The target was PROLINE DIPEPTIDASE PEPQ from Mycoplasmoidales, possibly a single domain of it: MQLYEIKKSKFYSKVFEINSKAQVSKIIEDLKKQHKKASHICSAFVFRDDQGFLNSGYSDDKEPKGSAGLPLWNLISKHNLSNVLIVSIRYFGGVKLGKGPLMRAYLNSGKIALEAYLNN
The binder was a nanobody, and this was the sequence we began with: QVQLQESGGGLVQAGGSLRLSCAVSGSIFSIALMGWYRQAPGKQREFVASITTLGSTNYRDSVKGRFTISRDNAKNTVYLQMNSLKPEDTAVYYCNAVRLGPLPGIIEDEYWGQGTQVTVSS

Predicted structure:
Amino acid sequence: MQLYEIKKSKFYSKVFEINSKAQVSKIIEDLKKQHKKASHICSAFVFRDDQGFLNSGYSDDKEPKGSAGLPLWNLISKHNLSNVLIVSIRYFGGVKLGKGPLMRAYLNSGKIALEAYLNN
Amino acid sequence: QVQLQESGGGLVQAGGSLRLSCAVSGSIFSIALMGWYRQAPGKQREFVASITTLGSTNYRDSVKGRFTISRDNAKNTVYLQMNSLKPEDTAVYYCNAVRLGPLPGIIEDEYWGQGTQVTVSS
């Protein structure tokens, strides 16, 4: 996973290839088990089903509405990606971010993971 | 304004190869998720392959290893190289261009070609 750090919070991120909603759910469930001390496990995804319909969504996982999942979705939409799940896992460091800085943190965390994914 | 024009279809024997082309007029090519779909008579349209502007590809499981999607940005054209063709690949093949919207579930733009017939004889 890639690490982004700001104001004592640590954001661990990765891009996963996925073909189904079941894969999304499995990956998130496994990450919850692996990261029991994480404050938030946020995500955005898109994939095509066998009929070619795009299925998409995001999760803020108890962050303020639109502050985590939507920045991750914006990376997907900006690049018109398909069949990916972007996850950013936050360990809260004791310093609160306002909504604007928080959205930028999730965006930067997602960017680092996406860059690592595209360079492989 | 935006048009997608497929070509390269035809009749081929099983085991043969075809290369489909999709020429895209307009500026959407540089930003769109490009894809190939197919529809056999009496069946629902199905996904075949897609390629992002960054070159990432996805394929229907039944065509993996046989079909290759690629893009030529200088010609605003997407290709589908189809090898080891089977009778079950017989369908009308459609080119598609999609631009994702600002929220999940929203499509900003979507365009379809008129299709090109592929027929694989046994």
């Amino acid at each position: 996973m890639q690490l982004y750090e700001i104001k004592k919070s640590k954001f661990y991120s990765k891009v996963f290839e996925i073909n189904s909603k079941a894969q999304v759910s499995k990956i998130i469930e496994d990450l919850k088990k692996q990261h029991k001390k994480a404050s938030h496990i946020c995500s955005a995804f898109v994939f095509r089903d066998d009929q070619g319909f795009l299925n998409s969504g995001y999760s803020d996982d108890k962050e303020p509405k639109g502050s985590a999942g939507l920045p991750l979705w914006n990376l997907i939409s900006k690049h018109n990606l398909s069949n990916v799940l972007i996850v950013s896992i936050r360990y809260f460091g004791g310093v609160k971010l306002g909504k604007g800085p928080l959205m930028r943190a999730y965006l930067n965390s997602g960017k680092i993971a996406l860059e690592a994914y595209l360079n492989n | 304004q935006v048009q997608l024009q497929e070509s390269g279809g035809g009749l081929v024997q099983a085991g043969g190869s075809l290369r489909l082309s999709c020429a895209v007029s307009g500026s959407i090519f540089s930003i769109a998720l490009m894809g190939w779909y197919r529809q056999a008579p009496g069946k629902q349209r199905e996904f075949v392959a897609s390629i992002t502007t960054l070159g990432s590809t996805n394929y229907r499981d039944s065509v993996k290893g046989r079909f290759t999607i690629s893009r030529d940005n200088a010609k605003n054209t997407v290709y589908l190289q189809m090898n080891s063709l089977k009778p079950e690949d017989t369908a009308v093949y459609y080119c598609n261009a999609v631009r994702l919207g600002p929220l999940p579930g929203i499509i900003e733009d979507e365009y379809w070609g008129q299709g090109t017939q592929v027929t694989v004889s046994s």

Both chains are numbered sequentially from their first residue, so the nanobody numbers don't follow an antibody scheme.

Let me start with the site. On the target, one side was greasy: helix residues L70, W73 and I76, with L81, Y117 and L118 close by. The other was polar, with strand residue R48 next to D49 and D50, and a loop running through N80 and S82. The binder's third loop, CDR3, lay over the greasy side. There L100 packed on W73, I76, S77 and N80, and P104 packed on S56, G57, Y58 and W73. CDR1 and CDR2 covered the loop and L118, while framework residues Y37 and F47 met R48. The structures and the binding effects I'll describe were all computed from models, and none has been tested at the bench.

The first variant carried T52N in CDR2 and I107A in CDR3. Against the target, it was predicted to perform worse than the working design, which stayed as it was. T52 had packed on the target's L81; N52 only grazed H79, N80 and L81. I107 touched nothing steadily before or after the change. F47 also lost its packing on R48. Asparagine is more polar than threonine, which probably suited L81 poorly, though the two mutations weren't separated.

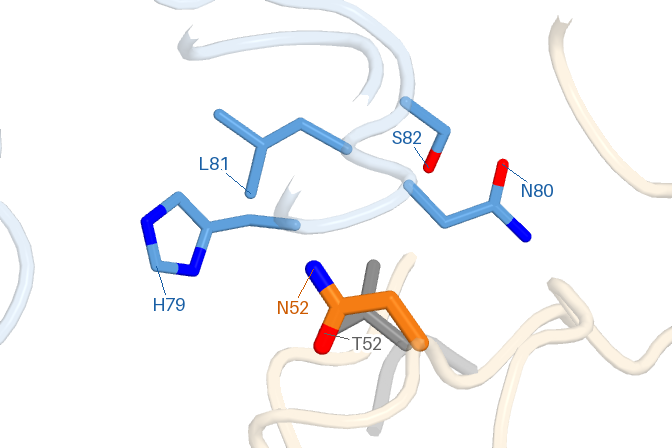
Close-up of T52N, with the old side chain in gray, the new one in orange and target residues H79, N80, L81 and S82 in blue. Here and below, any dashes link polar atoms that lie close in one sampled model; the description keeps to bonds found in a majority of the models.

Next came N58L in CDR2 with P104V in CDR3. The effect on binding, judged against the working design, was predicted to be a large reduction, and the pair was dropped. N58 had packed on the target's N83, and P104 on S56, G57, Y58 and W73. With both replaced, the model gave no placement we could trust, so there were no new contacts to read. Leucine can't hydrogen-bond through its side chain as asparagine can, which may have hurt, but the blame can't be divided here.

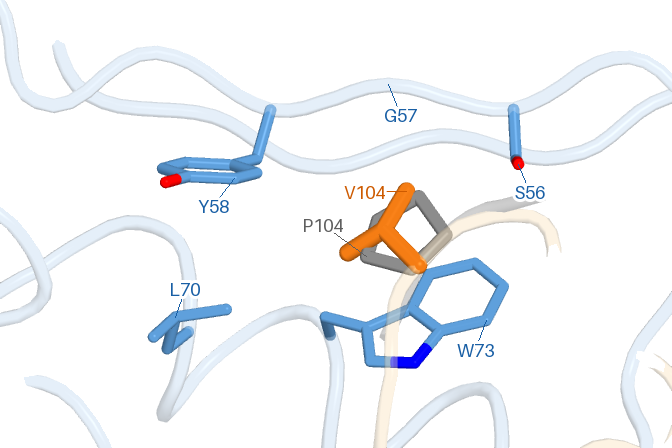
Close-up of P104V, with target residues S56, G57, Y58, L70 and W73.

Then a single mutation in CDR1, L33D. This variant's grip on the target was predicted to be far looser than before, so the working design kept its leucine. L33 had packed on the target's S82. Again the model offered no trustworthy pose, so we couldn't see what the aspartate was doing. Swapping a greasy side chain for a charged one is a drastic change, and that may be part of it.

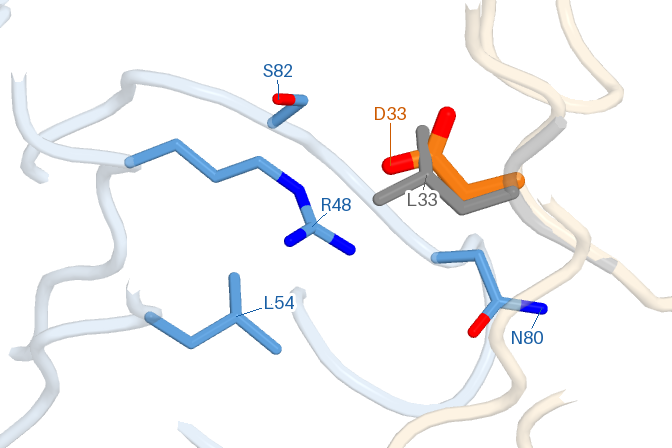
Close-up of L33D, with target residues R48, L54, N80 and S82.

The following variant paired that same L33D with T52G in CDR2. With both made, the binder was expected to grip the target more tightly than the working design did, and the pair was carried forward. This time the pose was clear: D33 formed a salt bridge with the target's R48, packed on it, and hydrogen-bonded S82. G52 gave up T52's packing on L81 and just brushed S82 and N83. Nearby, F29's backbone picked up a hydrogen bond to N80, A32 packed on N80 and F47 packed on Q51, while I31 lost its backbone bond to N80 and Y37 its packing on R48 and G52. Opposite charges meeting at R48 likely helped. Why the aspartate fared so differently beside glycine, the contacts don't say, and T52G was never tried alone.

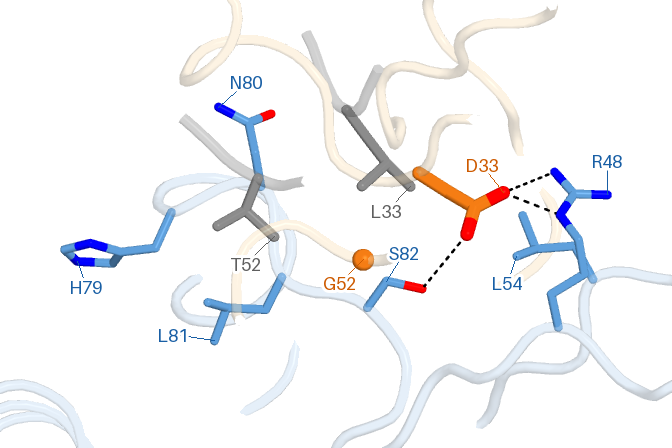
Close-up of L33D and T52G, with target residues R48, L54, H79, N80, L81 and S82.

From that new working design, we looked at L54Y in CDR2 with P102S in CDR3. With these introduced, the interaction was predicted to persist essentially unaltered, and the pair wasn't kept. L54 had packed on the target's L81, Y117 and L118; Y54 still covered L81 and L118. At 102, the backbone hydrogen bond to W73 survived the swap. D33 lost its bond to S82, and T53 its packing on N80. Tyrosine is large and aromatic, so it could plausibly keep much of that greasy contact.

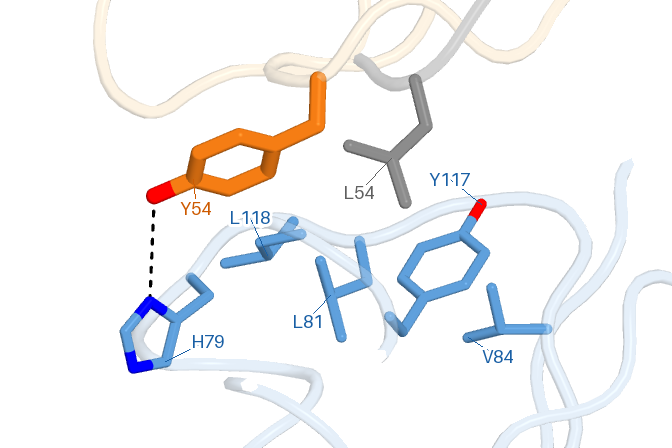
Close-up of L54Y, with target residues H79, L81, V84, Y117 and L118.

S50N, also in CDR2, came alone. For the binder in complex with the target, it was computed to be an affinity-reducing change, and S50 stayed. On paper, N50 did more than serine: it packed on the target's R48, which S50 had only grazed, and hydrogen-bonded S82. But D33 lost its packing on R48, and F29 and A32 lost their contacts with N80, even as Y37, T53 and V98 gained some elsewhere. Asparagine is bulkier than serine, and may have disturbed the neighbors that were already working there.

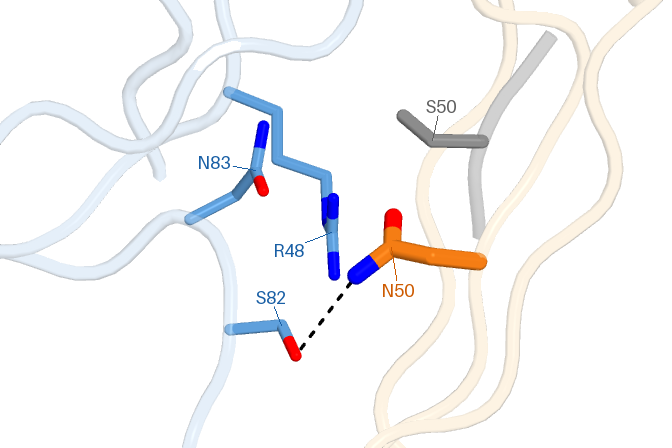
Close-up of S50N, with target residues R48, S82 and N83.

G105A, in CDR3, was a very small mutation. Against the target, the variant was predicted to perform on par with the working design, which was left unchanged. G105 had hydrogen-bonded S56 through its backbone, and A105 did the same. Alanine adds just one methyl group, and the site seemed to tolerate it.

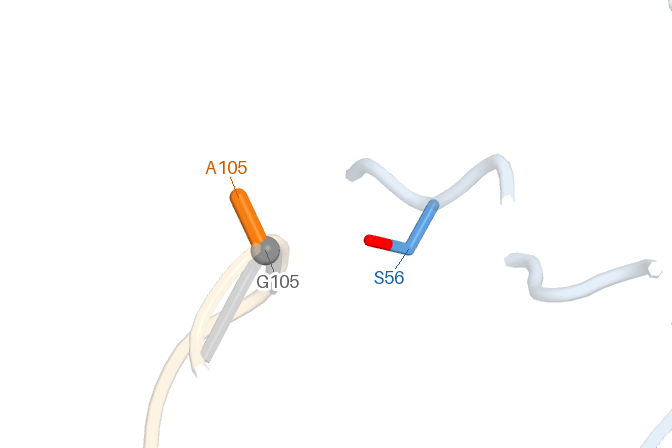
Close-up of G105A, with target residue S56.

Now to the greasy side, with L100I and P102T in CDR3. The effect on binding, judged against the working design, was a predicted reduction, and neither mutation was kept. L100 had packed on the target's V46, W73, I76 and S77; I100 held only W73. T102 kept the backbone bond to W73, but G101 lost its own, and P104 let go of G57. D33 did gain packing on S82. Isoleucine is as greasy as leucine but branches closer to the backbone, so shape, more than polarity, may have been the trouble.

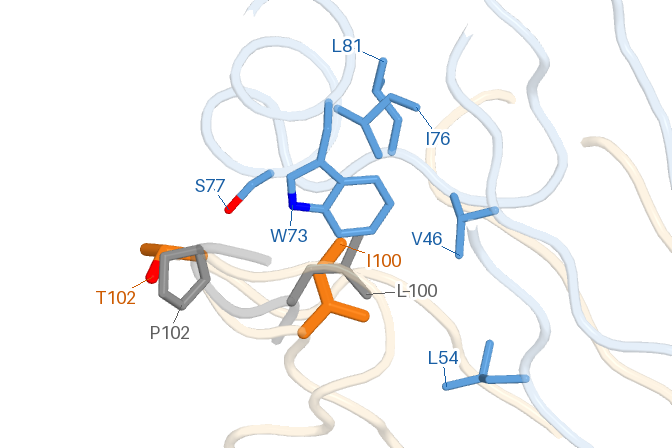
Close-up of L100I and P102T, with target residues V46, L54, W73, I76, S77 and L81.

The same position came up again with L100F, this time alongside L103I. This variant's grip on the target was predicted to be looser than before, and the working design stood. F100 packed on V46, L54 and W73, but gave up I76 and S77. I103 grazed W73, where L103 had grazed both L70 and W73. P104 lost its packing on S56 and G57. Phenylalanine is larger and flatter than leucine, and perhaps fit this spot less well, although L103I could have contributed.

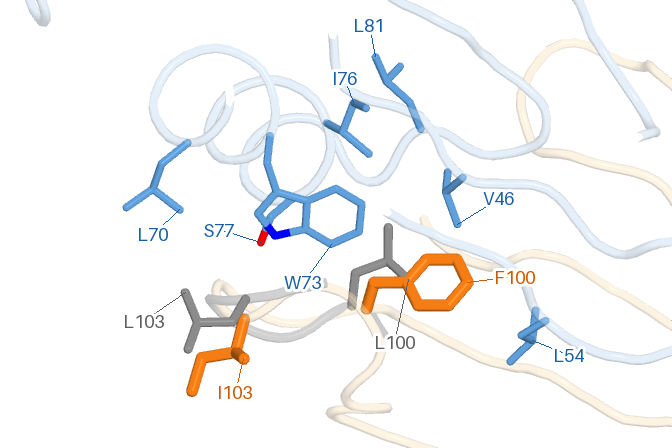
Close-up of L100F and L103I, with target residues V46, L54, L70, W73, I76, S77 and L81.

A32H in CDR1 and N96Y in CDR3 were tried together. With both made, the binder was expected to grip the target about as tightly as the working design did, so they weren't adopted. A32 had packed on N80; H32 packed on V46 and S82 and hydrogen-bonded the backbone of L81. Y96 packed on R48 and hydrogen-bonded it, where N96 had merely grazed it. In exchange, D33 lost its packing on R48 and its bond to S82, and Y37 lost its bond to R48. The new polar contacts may simply have paid for the old ones.

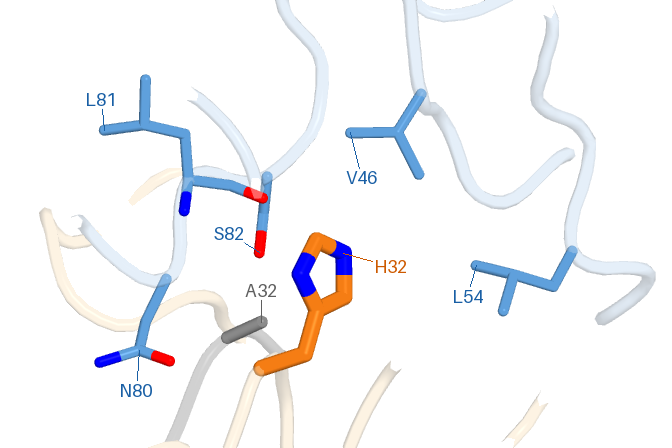
Close-up of A32H, with target residues V46, L54, N80, L81 and S82.

The next pair was N58G in CDR2 and G101N in CDR3. With these introduced, the interaction was predicted to weaken severely, and the working design was retained. N58 had hydrogen-bonded the backbone of the target's R48 and packed on D50, while G101's backbone had bonded W73. The model found no dependable pose for the variant. Glycine has no side chain to replace what N58 was doing, a likely part of the loss, but G101N was there too.

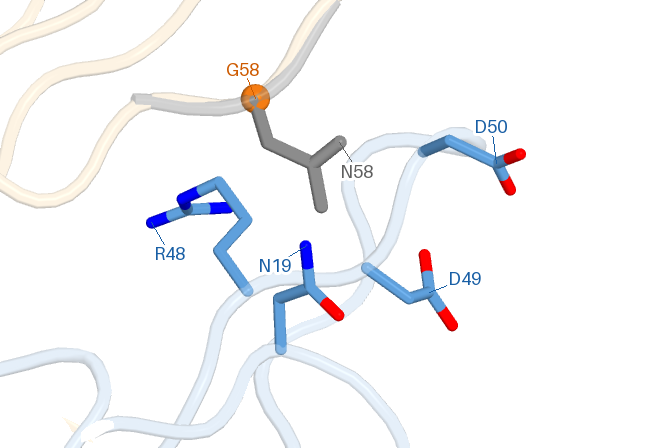
Close-up of N58G, with the variant laid onto the earlier design's pose and target residues N19, R48, D49 and D50.

Then A32R in CDR1, with P104V in CDR3 once more. For the binder in complex with the target, this was predicted to be a strongly affinity-reducing change, and it was set aside. R32 still packed on N80, and added packing on L81 and a hydrogen bond to its backbone. V104 kept G57, Y58 and W73 but lost S56. Valine lacks proline's rigid ring, which may have mattered, though a loss this large is more than the contacts explain.

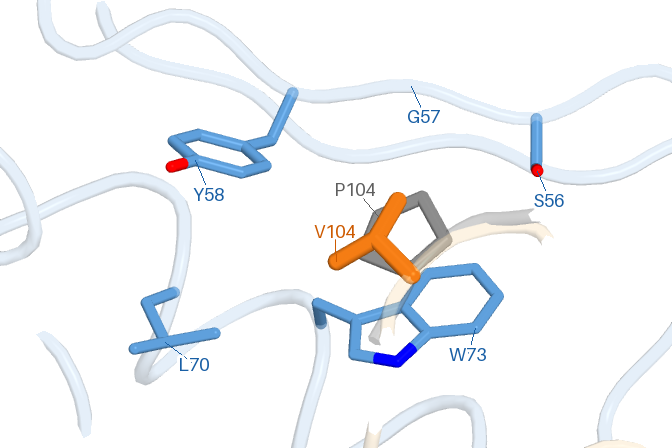
Close-up of P104V, with target residues S56, G57, Y58, L70 and W73.

I31V in CDR1 was a single, conservative mutation. Against the target, the variant was predicted to perform better than the working design, and V31 was carried forward. Both side chains just grazed N80, and no other contact changed. Valine is slightly smaller and equally at home in a greasy setting, but the contacts don't account for the gain.

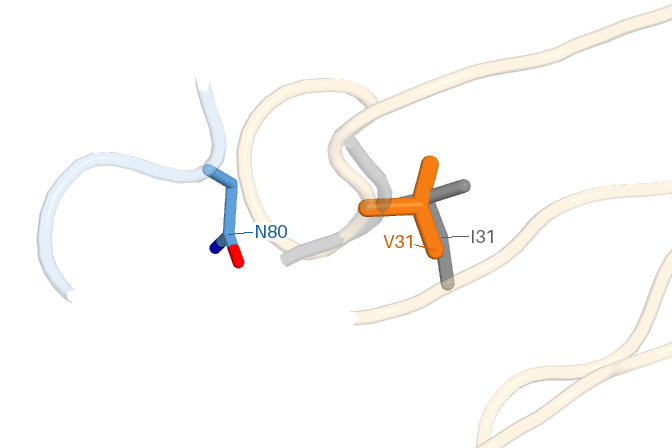
Close-up of I31V, with target residue N80.

With V31 in place, F29R and A32V were made together, both in CDR1. The effect on binding, judged against the working design, was a predicted reduction, and F29 and A32 stayed. R29 kept the backbone hydrogen bond to N80. V32 kept A32's packing on N80 and added S82. So the contacts looked intact, and the cause may lie in trading an aromatic side chain for a charged one at 29.

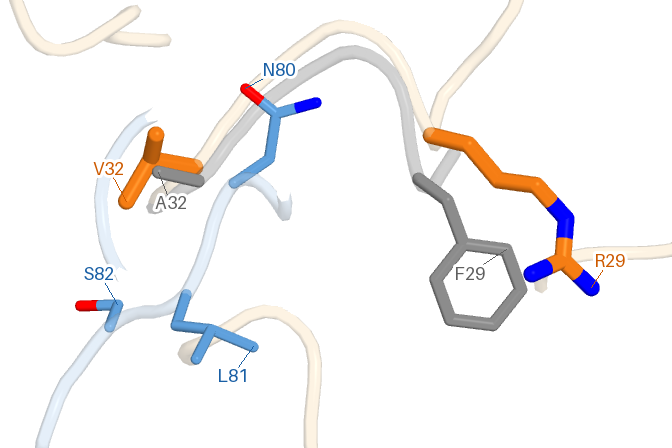
Close-up of A32V and F29R, with target residues N80, L81 and S82.

P104M then tested that CDR3 position by itself. This variant's grip on the target was predicted to be far looser than before, and proline was kept. M104 packed on the same four target residues, S56, G57, Y58 and W73. Around it, L100 gained a backbone bond to N80, while F29 and A32 lost their contacts with N80 and D33 its packing on R48. Methionine is long and flexible where proline is compact and stiff, which may be why matching contacts weren't enough.

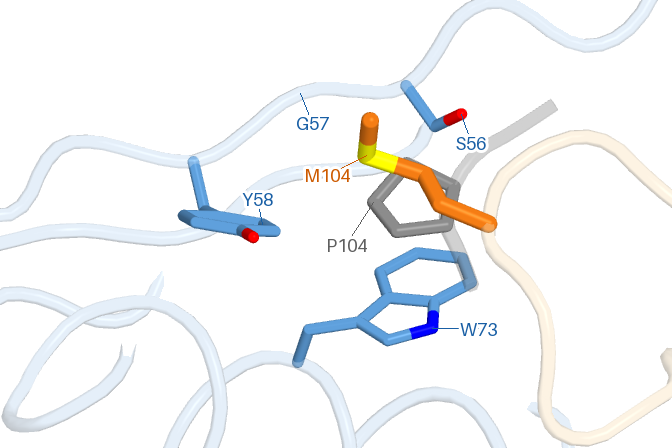
Close-up of P104M, with target residues S56, G57, Y58 and W73.

Finally, T53V in CDR2 was combined with R99K in CDR3. With both made, the binder was expected to grip the target more tightly than the working design did, and both were kept. T53 had hydrogen-bonded the backbone of N80; V53 only grazed H79 and N80. K99 grazed N80 just as R99 had, with the same positive charge. Elsewhere, V31's backbone gained a bond to N80, S50 hydrogen-bonded R48 and N58 packed on R48, while F29 and A32 lost N80 and D33 its packing on R48. The added contacts at R48 may have outweighed the losses, but we can't say which mutation was responsible.

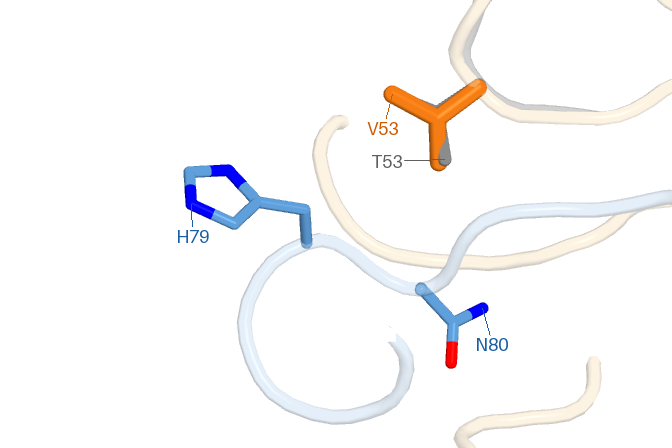
Close-up of T53V, with the old binder laid onto the new pose and target residues H79 and N80.

That variant was the overall best, predicted to bind far better than the starting design, with I31V, L33D, T52G, T53V and R99K all in place: QVQLQESGGGLVQAGGSLRLSCAVSGSIFSVADMGWYRQAPGKQREFVASIGVLGSTNYRDSVKGRFTISRDNAKNTVYLQMNSLKPEDTAVYYCNAVKLGPLPGIIEDEYWGQGTQVTVSS

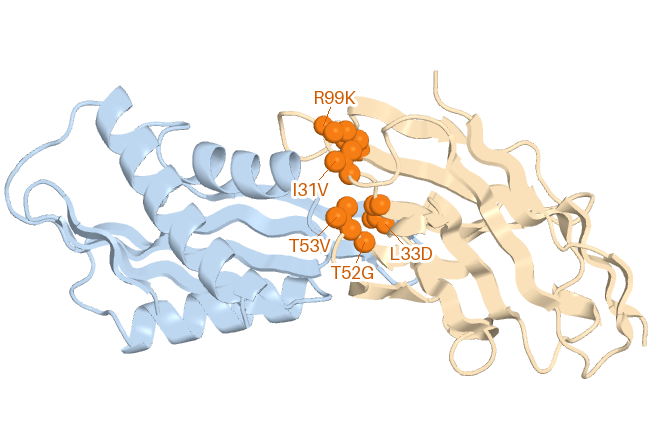
The whole final complex, with the target in pale blue, the binder in pale orange and the side chains that differ from the start as orange spheres.

So what did this target want from a binder? The predictions favored a negative charge facing R48: D33 held a salt bridge there and a hydrogen bond to S82, but it was only favorable alongside G52. S50 and Y37 also bonded R48, and a larger side chain at 50 was predicted to hurt. Over the greasy side, they favored leucine at 100, against W73 and S77, and proline at 104, against S56, G57, Y58 and W73. Isoleucine and phenylalanine at 100 came out worse, each with a partner mutation; at 104, methionine failed badly on its own and valine did in two pairs. N58, bonded to N83 in the final model, looked worth keeping, though both of its replacements were also tested in pairs. A large greasy residue suited 54, over L81 and L118, and small ones suited 31 and 52. The backbone bonds from CDR3 to N80, W73 and S56 deserve protecting. And one caution: the binder's D61 sat close to the target's D50, so further negative charge there is best avoided.